Target, a HEAT repeat domain-containing protein from Streptomyces (possibly a single domain of it): MGWTYGLIASDPAVRGVALVRLADAERNTRDALDRYNRTWRRRYSLRRKAAHRNYEEIRKHSLPDVLWDRPAGPDIVAWPGLPYALLFLEWEARYPQEWTRHAKAWGTKQGLIRDVAVAHHDETVRAKLADLIEIVVQRPYRCKDREYVRAARAVDGDDLRTRLQTAARSDNPWARRHAGYILWLLDRPEVPNTRHVWRTWLAAASGE

Starting binder, a 112-residue nanobody: EVQLVESGGGLVQAGGSLRLSCVASGISLVSNILAWYRQPPGNERDWVATIYLELTDYADSVKGRFTVSRDNAKNTLYLQMNSLEPEDTATYYCWDNRHAIWGQGTLVTVSS

In silico complex, binder last:
Amino acid sequence: MGWTYGLIASDPAVRGVALVRLADAERNTRDALDRYNRTWRRRYSLRRKAAHRNYEEIRKHSLPDVLWDRPAGPDIVAWPGLPYALLFLEWEARYPQEWTRHAKAWGTKQGLIRDVAVAHHDETVRAKLADLIEIVVQRPYRCKDREYVRAARAVDGDDLRTRLQTAARSDNPWARRHAGYILWLLDRPEVPNTRHVWRTWLAAASGE
Amino acid sequence: EVQLVESGGGLVQAGGSLRLSCVASGISLVSNILAWYRQPPGNERDWVATIYLELTDYADSVKGRFTVSRDNAKNTLYLQMNSLEPEDTATYYCWDNRHAIWGQGTLVTVSS
Repeated sequence: MGWTYGLIASDPAVRGVALVRLADAERNTRDALDRYNRTWRRRYSLRRKAAHRNYEEIRKHSLPDVLWDRPAGPDIVAWPGLPYALLFLEWEARYPQEWTRHAKAWGTKQGLIRDVAVAHHDETVRAKLADLIEIVVQRPYRCKDREYVRAARAVDGDDLRTRLQTAARSDNPWARRHAGYILWLLDRPEVPNTRHVWRTWLAAASGE
Repeated sequence: EVQLVESGGGLVQAGGSLRLSCVASGISLVSNILAWYRQPPGNERDWVATIYLELTDYADSVKGRFTVSRDNAKNTLYLQMNSLEPEDTATYYCWDNRHAIWGQGTLVTVSS
């Protein structure tokens, strides 16, 4: 699946090619699942087992399906699928309308952010998570964006704070609001990220 | 200011090897989509290889012969070119997708 980077390429022609390949992978996965499901009444365990193995093999070449295999906890750091997980999140962040049209998997977005955020990552993955946070603070709230507070707490440091401080001082009112809130929470690690905390903070920021 | 500078090009015999480097200044490459392109004399610029995190992808014409890699400590993108053929003769460019910028190019000439 080395071609999947094309989903986040800046050139729309490159994205178009990647979207075609994604649609082919989705179709192949759907066909394999249908073949497996047609064996549910069968007493021929070998045929059903073979159809299941074929489905599992084909599914590994599709998004988000391959991402369902992710390990829990710190084992995600060494998981070969981690780059595809980060790519899937970046696709939603950079091209949200294309993601919503072609992939839309809000539960997968939520689960990936939560699972990635619990682990201690290297410099490369930390930088990628900071990239994602920087992008999503620039926009109106999209479903499950609140989960990025978990990522922000996991990769808190001078790099992330500099990016958020820049966003909080920008001309973009969404960036000011969202980055300001995250910075406020990073100073208060004991405060949970809840709807009540958000509303309270927002009301106080408006009265400043 | 953002700049990409390629180096390592030159004249090489068919079957030989070269390693190209692309050094970035003013930006970090660590999380970007980075690519190599090449422009043969008198032809259009062709895609060669791409790297994103640990994911790599190659044009069919170079698979198995070329390897793209990145050194985060040196902020440098590499292209290891093995088993070079005369049709690999081109000016090689690095590309940073995030900033939409090219390097100035480095010439590779493969003699028979």

The site was mostly helical. Binder CDR1 lay against target T124, A127, K128 and D131 and also reached I8, while CDR2 covered target G2, Y5, I8, P83, Y84, L86, L87, E90 and K128. In CDR3, N97 met the target loop at A9 and S10, and R98 formed a salt bridge with target D131 close to the like-charged R94 and R163. Framework N72 hydrogen-bonded to target T124.

All structures and binding changes reported here are computational predictions, not observations. Residues are numbered sequentially along each chain rather than by an antibody scheme. Every mutation was made in the best binder so far, called the incumbent.

## Variant 1

The V30->Y, Y52->N variant was predicted to engage the target far less strongly than the incumbent did. No reliable pose emerged. Binder V30 had rested on target T124, while Y52 had packed against target I8, L87, E90 and K128 and hydrogen-bonded to E90. Asparagine is probably too short to span those residues, although the two mutations could not be separated.

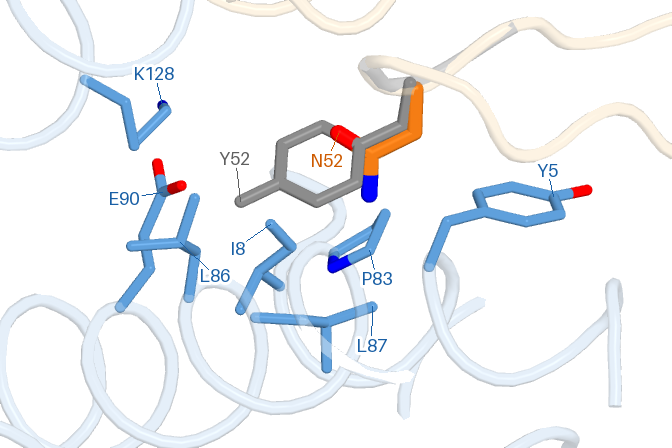
Y52->N laid onto the incumbent's pose near target I8, L87, E90 and K128, with the old side chain gray, the new one orange and target residues blue. Only one of the repeated predictions is pictured each time, with dashes for its possible hydrogen bonds; the discussion ignores those that don't recur across predictions.

## Variant 2

For S31->G with L53->K, the computed result was a large loss of binding. The complex could not be modelled with confidence. Glycine removed the hydroxyl of binder S31, which had hydrogen-bonded to target D131. Lysine put a charge where binder L53 had lain against target P83, L86 and K128, plausibly an unwelcome change beside another lysine.

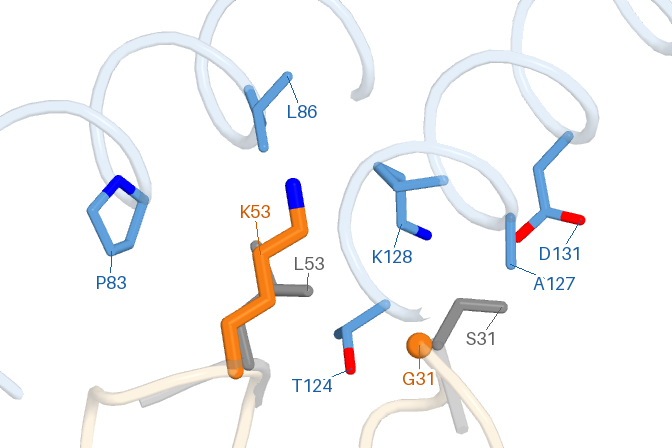
S31->G and L53->K laid onto the incumbent's pose, with target P83, L86, K128 and D131.

## Variant 3

Incorporating L53->F and L55->D was predicted to reduce affinity sharply. The binder's placement became uncertain. Both leucines had touched target P83, with L55 also covering Y84. A rigid ring may have been too bulky at binder position 53, and a carboxylate may have been costly to bury at 55.

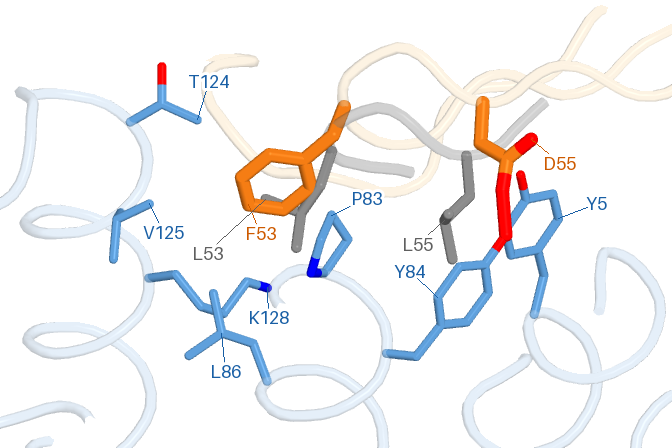
L53->F and L55->D with target P83, Y84, L86 and K128.

## Variant 4

When V30->N and S31->Q were introduced, the modelled verdict for binding was severe impairment. No dependable pose was obtained. Asparagine made the binder's contact with target T124 polar. Glutamine can hydrogen-bond, but it may have been too long to replace S31, which had sat against target A127 and K128 with its backbone bonded to the latter.

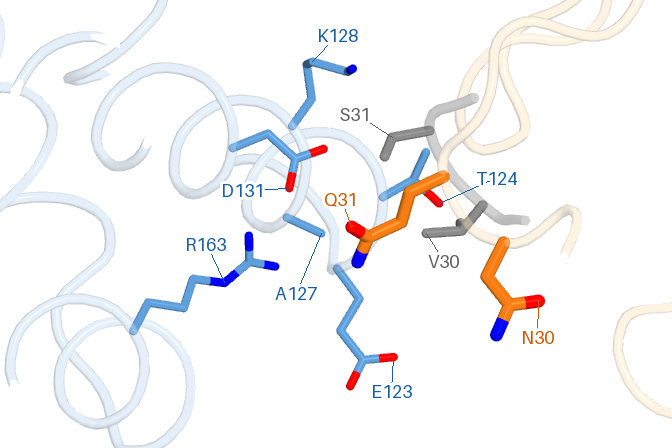
V30->N and S31->Q with target T124, A127, K128 and D131.

## Variant 5

L53->P with D57->N was predicted to weaken binding greatly. The model did not settle on a pose. Proline restricts the backbone and would probably reach less of target P83, L86 and K128 than leucine had. Asparagine kept the size of binder D57, which had touched target G2 and Y5, but removed its charge.

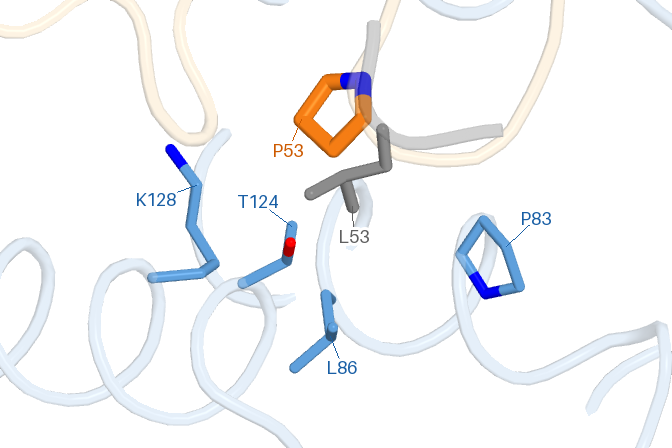
L53->P laid onto the incumbent's pose, with target P83, L86, T124 and K128.

## Variant 6

The predicted consequence of V30->Y with T50->W was weakened binding. Binder Y30 touched target A127 as well as T124, and W50 touched target G2 as well as Y5. Binder N97 gained hydrogen bonds to target I8 and S10, but D57 lost its packing against target Y5, perhaps crowded by the tryptophan. Because Y30 was accommodated here, suspicion for the larger loss in variant 1 fell mainly on Y52->N.

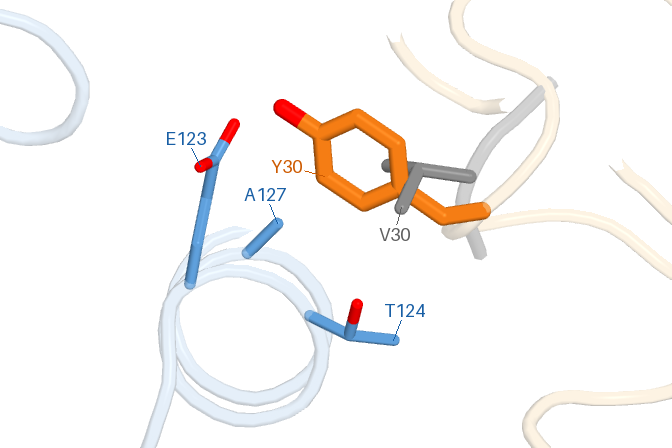
V30->Y with target E123, T124 and A127.

## Variant 7

The L53->M, D57->S variant was computed to bind far less strongly than the incumbent. Binder M53 kept target P83 and K128 but exchanged L86 for T124 and V125. S57 retained target Y5 and lost G2, while N97 gained a hydrogen bond to the target I8 backbone. Leucine's branched shape may have suited the hydrophobic surface at L86 better than a flexible chain, though the serine could also have contributed.

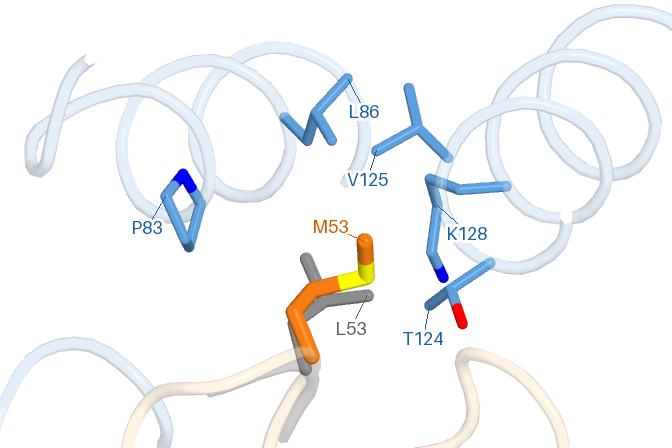
L53->M with target P83, L86, T124, V125 and K128.

## Variant 8

For L55->I with N97->V, the modelled result was a loss of binding relative to the incumbent. Binder I55 kept the leucine's contacts with target P83 and Y84, and R98 newly touched target R94. V97 still met target A9 and bonded to S10 through its own backbone, but it could not reproduce asparagine's side-chain hydrogen bonding. That missing polar interaction was the likelier cause.

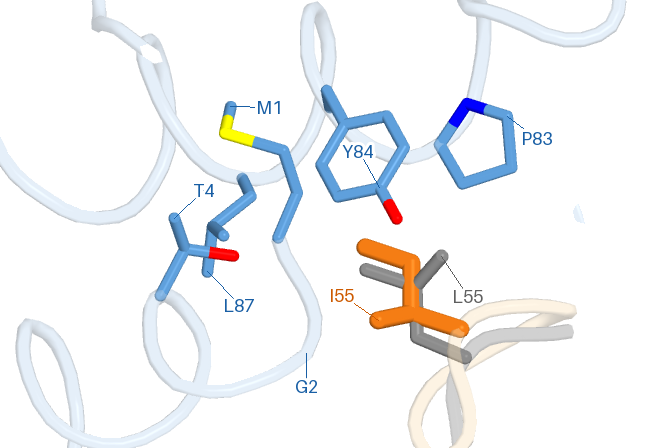
L55->I with target P83, Y84 and L87.

## Variant 9

Incorporating V30->L and D57->E left predicted affinity about the same. Binder L30 extended from target T124 to E123 and A127, and E57 added target W3 to G2 and Y5. Both mutations kept the original chemistry in a longer side chain and appeared to be tolerated, but the broader contact brought no net benefit. Neither was carried forward.

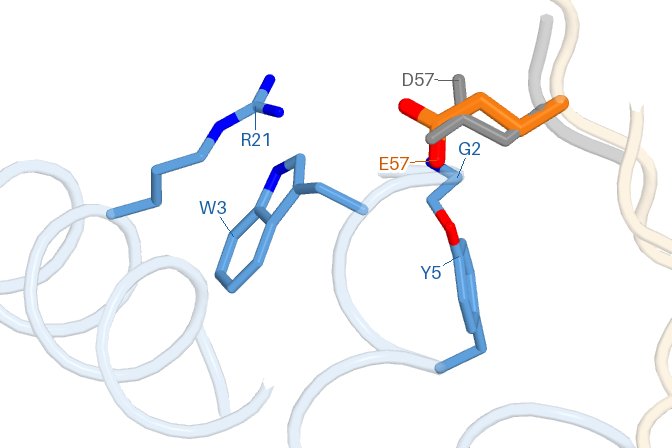
D57->E with target G2, W3, Y5 and R21.

## Variant 10

When Y52->F and E54->V were introduced, the computed verdict for binding was major impairment. Without a hydroxyl, binder F52 lost the hydrogen bond to target E90, and it left I8 and L87 for P83 and L86 while keeping K128. Binder E54 had only grazed target P83, and V54 made no lasting contact. Binder R98 gained packing against target D131, while N97 lost it against S10. The shift suggested that the hydroxyl had held the ring in place.

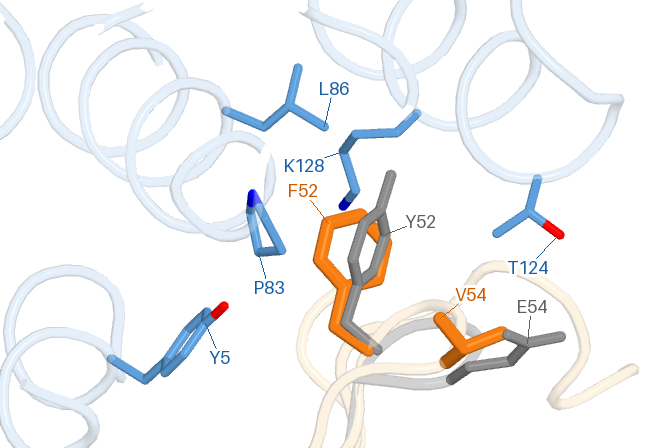
Y52->F and E54->V, with the incumbent laid onto the new pose near target P83, L86 and K128.

## Variant 11

Y52->F with D57->S was predicted to weaken binding severely. No trustworthy pose was found. Phenylalanine again could not bond to target E90, and serine shortened the binder side chain facing target G2 and Y5. Each mutation had already appeared in a much weaker predicted binder, so their shares remained unclear.

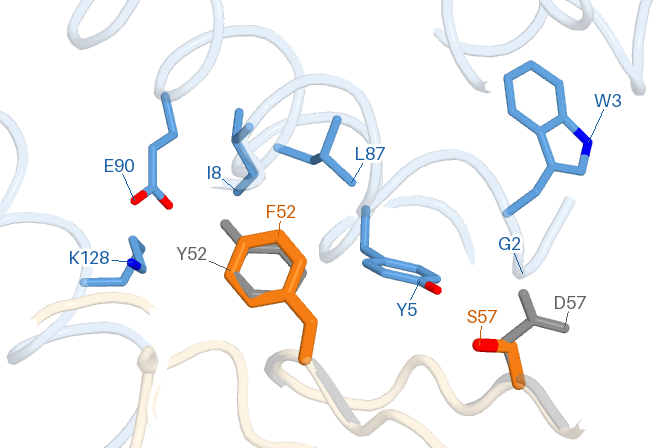
Y52->F and D57->S laid onto the incumbent's pose, with target G2, Y5, I8, L87 and E90.

## Variant 12

The modelled consequence of V30->M with T50->D was greatly weakened binding. The pose was unresolved. Leucine and tyrosine had both found room at binder position 30, so the size of methionine seemed an unlikely obstacle. Aspartate was more suspect, since it placed a charge where binder T50 had packed against target Y5.

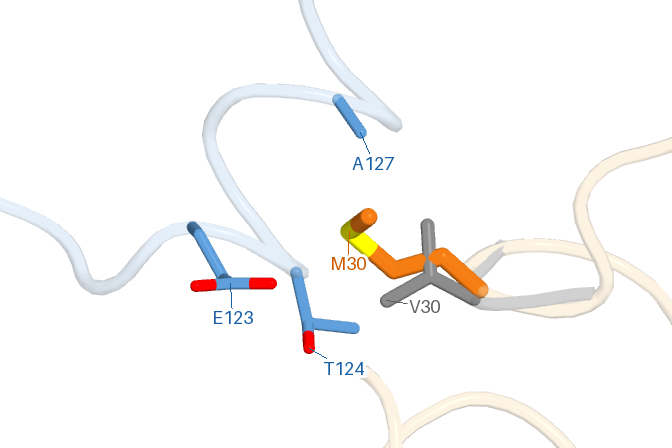
V30->M with target E123, T124 and A127.

## Variant 13

The S31->V, Y52->E variant was expected to engage the target far less strongly than the incumbent did. It yielded no convincing complex. Valine lacked the hydroxyl that binder S31 had offered to target D131. Glutamate removed the ring covering target I8 and L87 and probably faced repulsion from target E90.

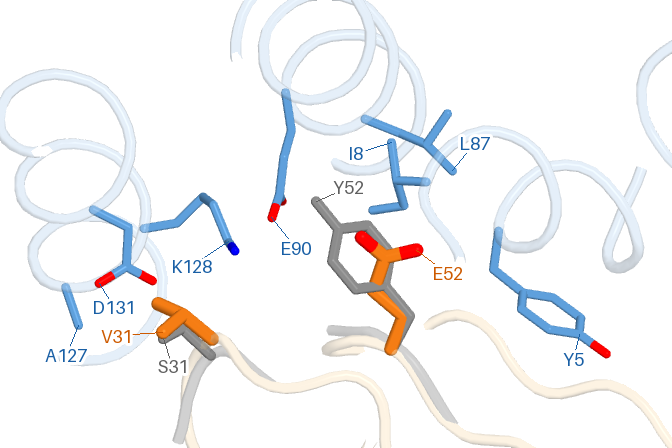
S31->V and Y52->E laid onto the incumbent's pose, with target I8, L87, E90, K128 and D131.

## Variant 14

For V30->I with A100->E, the computed result was a gain in binding over the incumbent. Binder I30 added target E123 and A127 to the contact with T124. In CDR3, A100 had made no stable contact, whereas E100 packed against and hydrogen-bonded to target S10. L30 had reached the same residues as I30 without a net gain, so the benefit may have come from the glutamate or from isoleucine's valine-like branching. Both mutations were carried forward in the new incumbent.

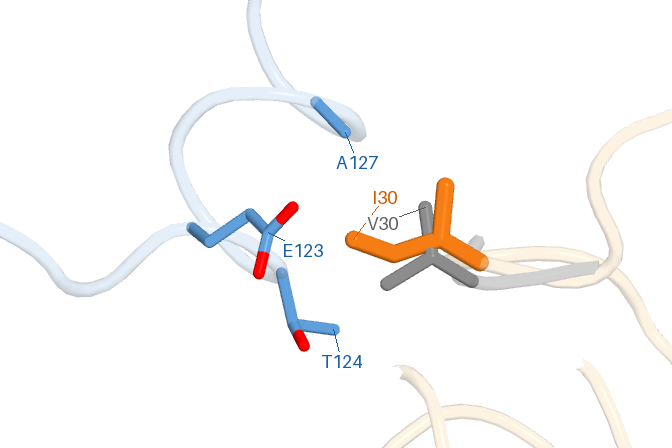
V30->I with target E123, T124 and A127.

## Variant 15

Incorporating Y52->G and L55->S was predicted to reduce affinity steeply. The binder could not be placed reliably. Glycine eliminated the side chain that had covered target I8, L87 and K128 and bonded to E90, and serine offered little to target P83 and Y84. Together they presumably stripped CDR2 of much of its hydrophobic surface.

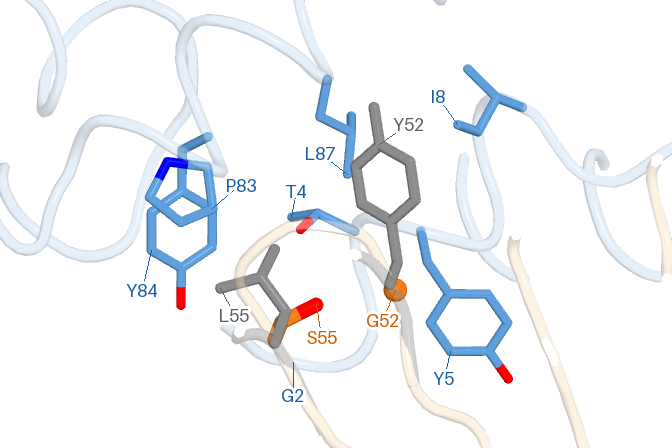
Y52->G and L55->S laid onto the incumbent's pose, with target I8, P83, Y84, L87 and E90.

## Variant 16

When I33->L and E54->S were introduced, the modelled verdict for binding was improvement. Binder L33 kept target I8 and also reached Y5, while S54, like the glutamate, only brushed target P83. Binder D57 gained a hydrogen bond to target Y5 but left G2. N97 gained one to the target I8 backbone, and E100 lost its bond to target S10. A closer fit around Y5 was a plausible explanation, though removing the charge at binder position 54 may also have helped. This variant became the incumbent, with both mutations retained.

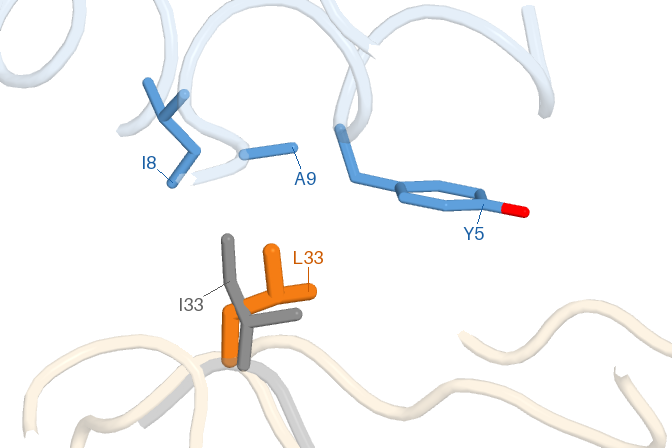
I33->L with target Y5, I8 and A9.

## Variant 17

Y52->H with L55->F was predicted to weaken binding substantially. Binder H52 packed against target Y5 and K128 and hydrogen-bonded to K128, but gave up I8, L87 and E90. F55 kept target Y84 and traded P83 for G2 and Y5, while binder D57 lost its hydrogen bond to Y5. The new rings apparently rearranged CDR2's contacts without making up for those lost.

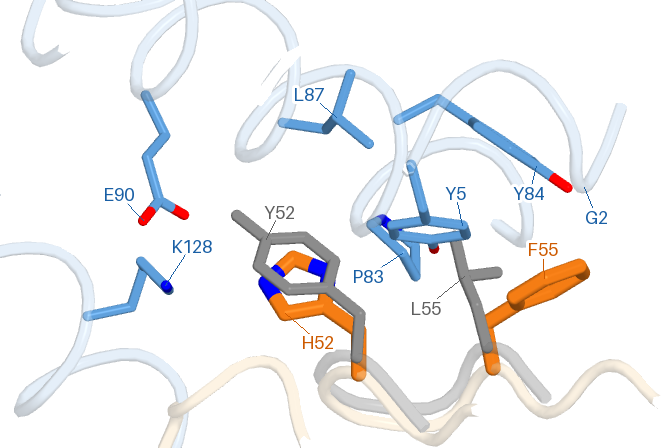
Y52->H and L55->F with target Y5, P83, Y84, E90 and K128.

## Final design

Variant 16 was the best overall, carrying V30->I, I33->L, E54->S and A100->E. Its interface was modelled with confidence, and its predicted binding was far better than that of the starting nanobody.

Final sequence: EVQLVESGGGLVQAGGSLRLSCVASGISLISNLLAWYRQPPGNERDWVATIYLSLTDYADSVKGRFTVSRDNAKNTLYLQMNSLEPEDTATYYCWDNRHEIWGQGTLVTVSS

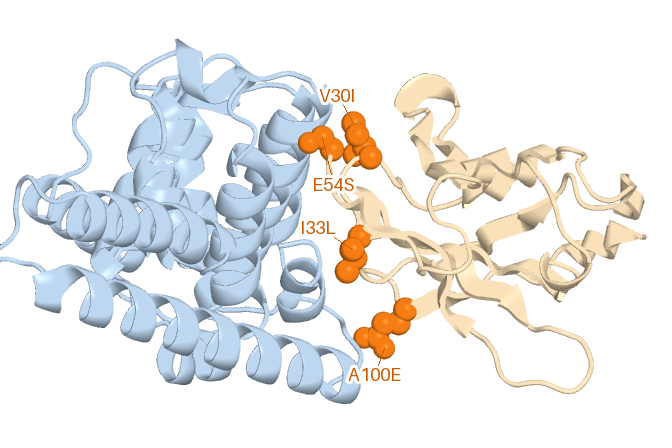
The final complex, with the target pale blue, the binder pale orange and side chains differing from the start shown as orange spheres.

## What the predictions favored

Because mutations came in pairs, preferences at single positions remained inferences. The predictions most consistently favored keeping binder Y52, with its ring on target I8, L87 and K128 and its hydroxyl bonded to E90, and L53 against target P83, L86 and K128. They also favored a small hydroxyl side chain at binder position 31, facing target D131. Every variant altering one of these three fared far worse.

Around this core, the predictions favored branched aliphatic side chains in the binder: I30 on target E123, T124 and A127, L33 on Y5 and I8, and L55 on P83 and Y84. Target Y5 was best served by a compact, uncharged T50 and an acidic residue at binder position 57, with serine at the peripheral position 54. The target I8 to S10 segment suited polar partners, binder N97 and E100. Binder N72, bonded to target T124, and R98, finally salt-bridged to target D131 and E134, were never varied.

The predictions argued against charges at binder positions 50, 52, 53 and 55, against larger rings at 50, 53 and 55, and against giving up the hydrogen bonds of S31, Y52 or N97. Touching more target residues was not in itself enough to improve predicted binding.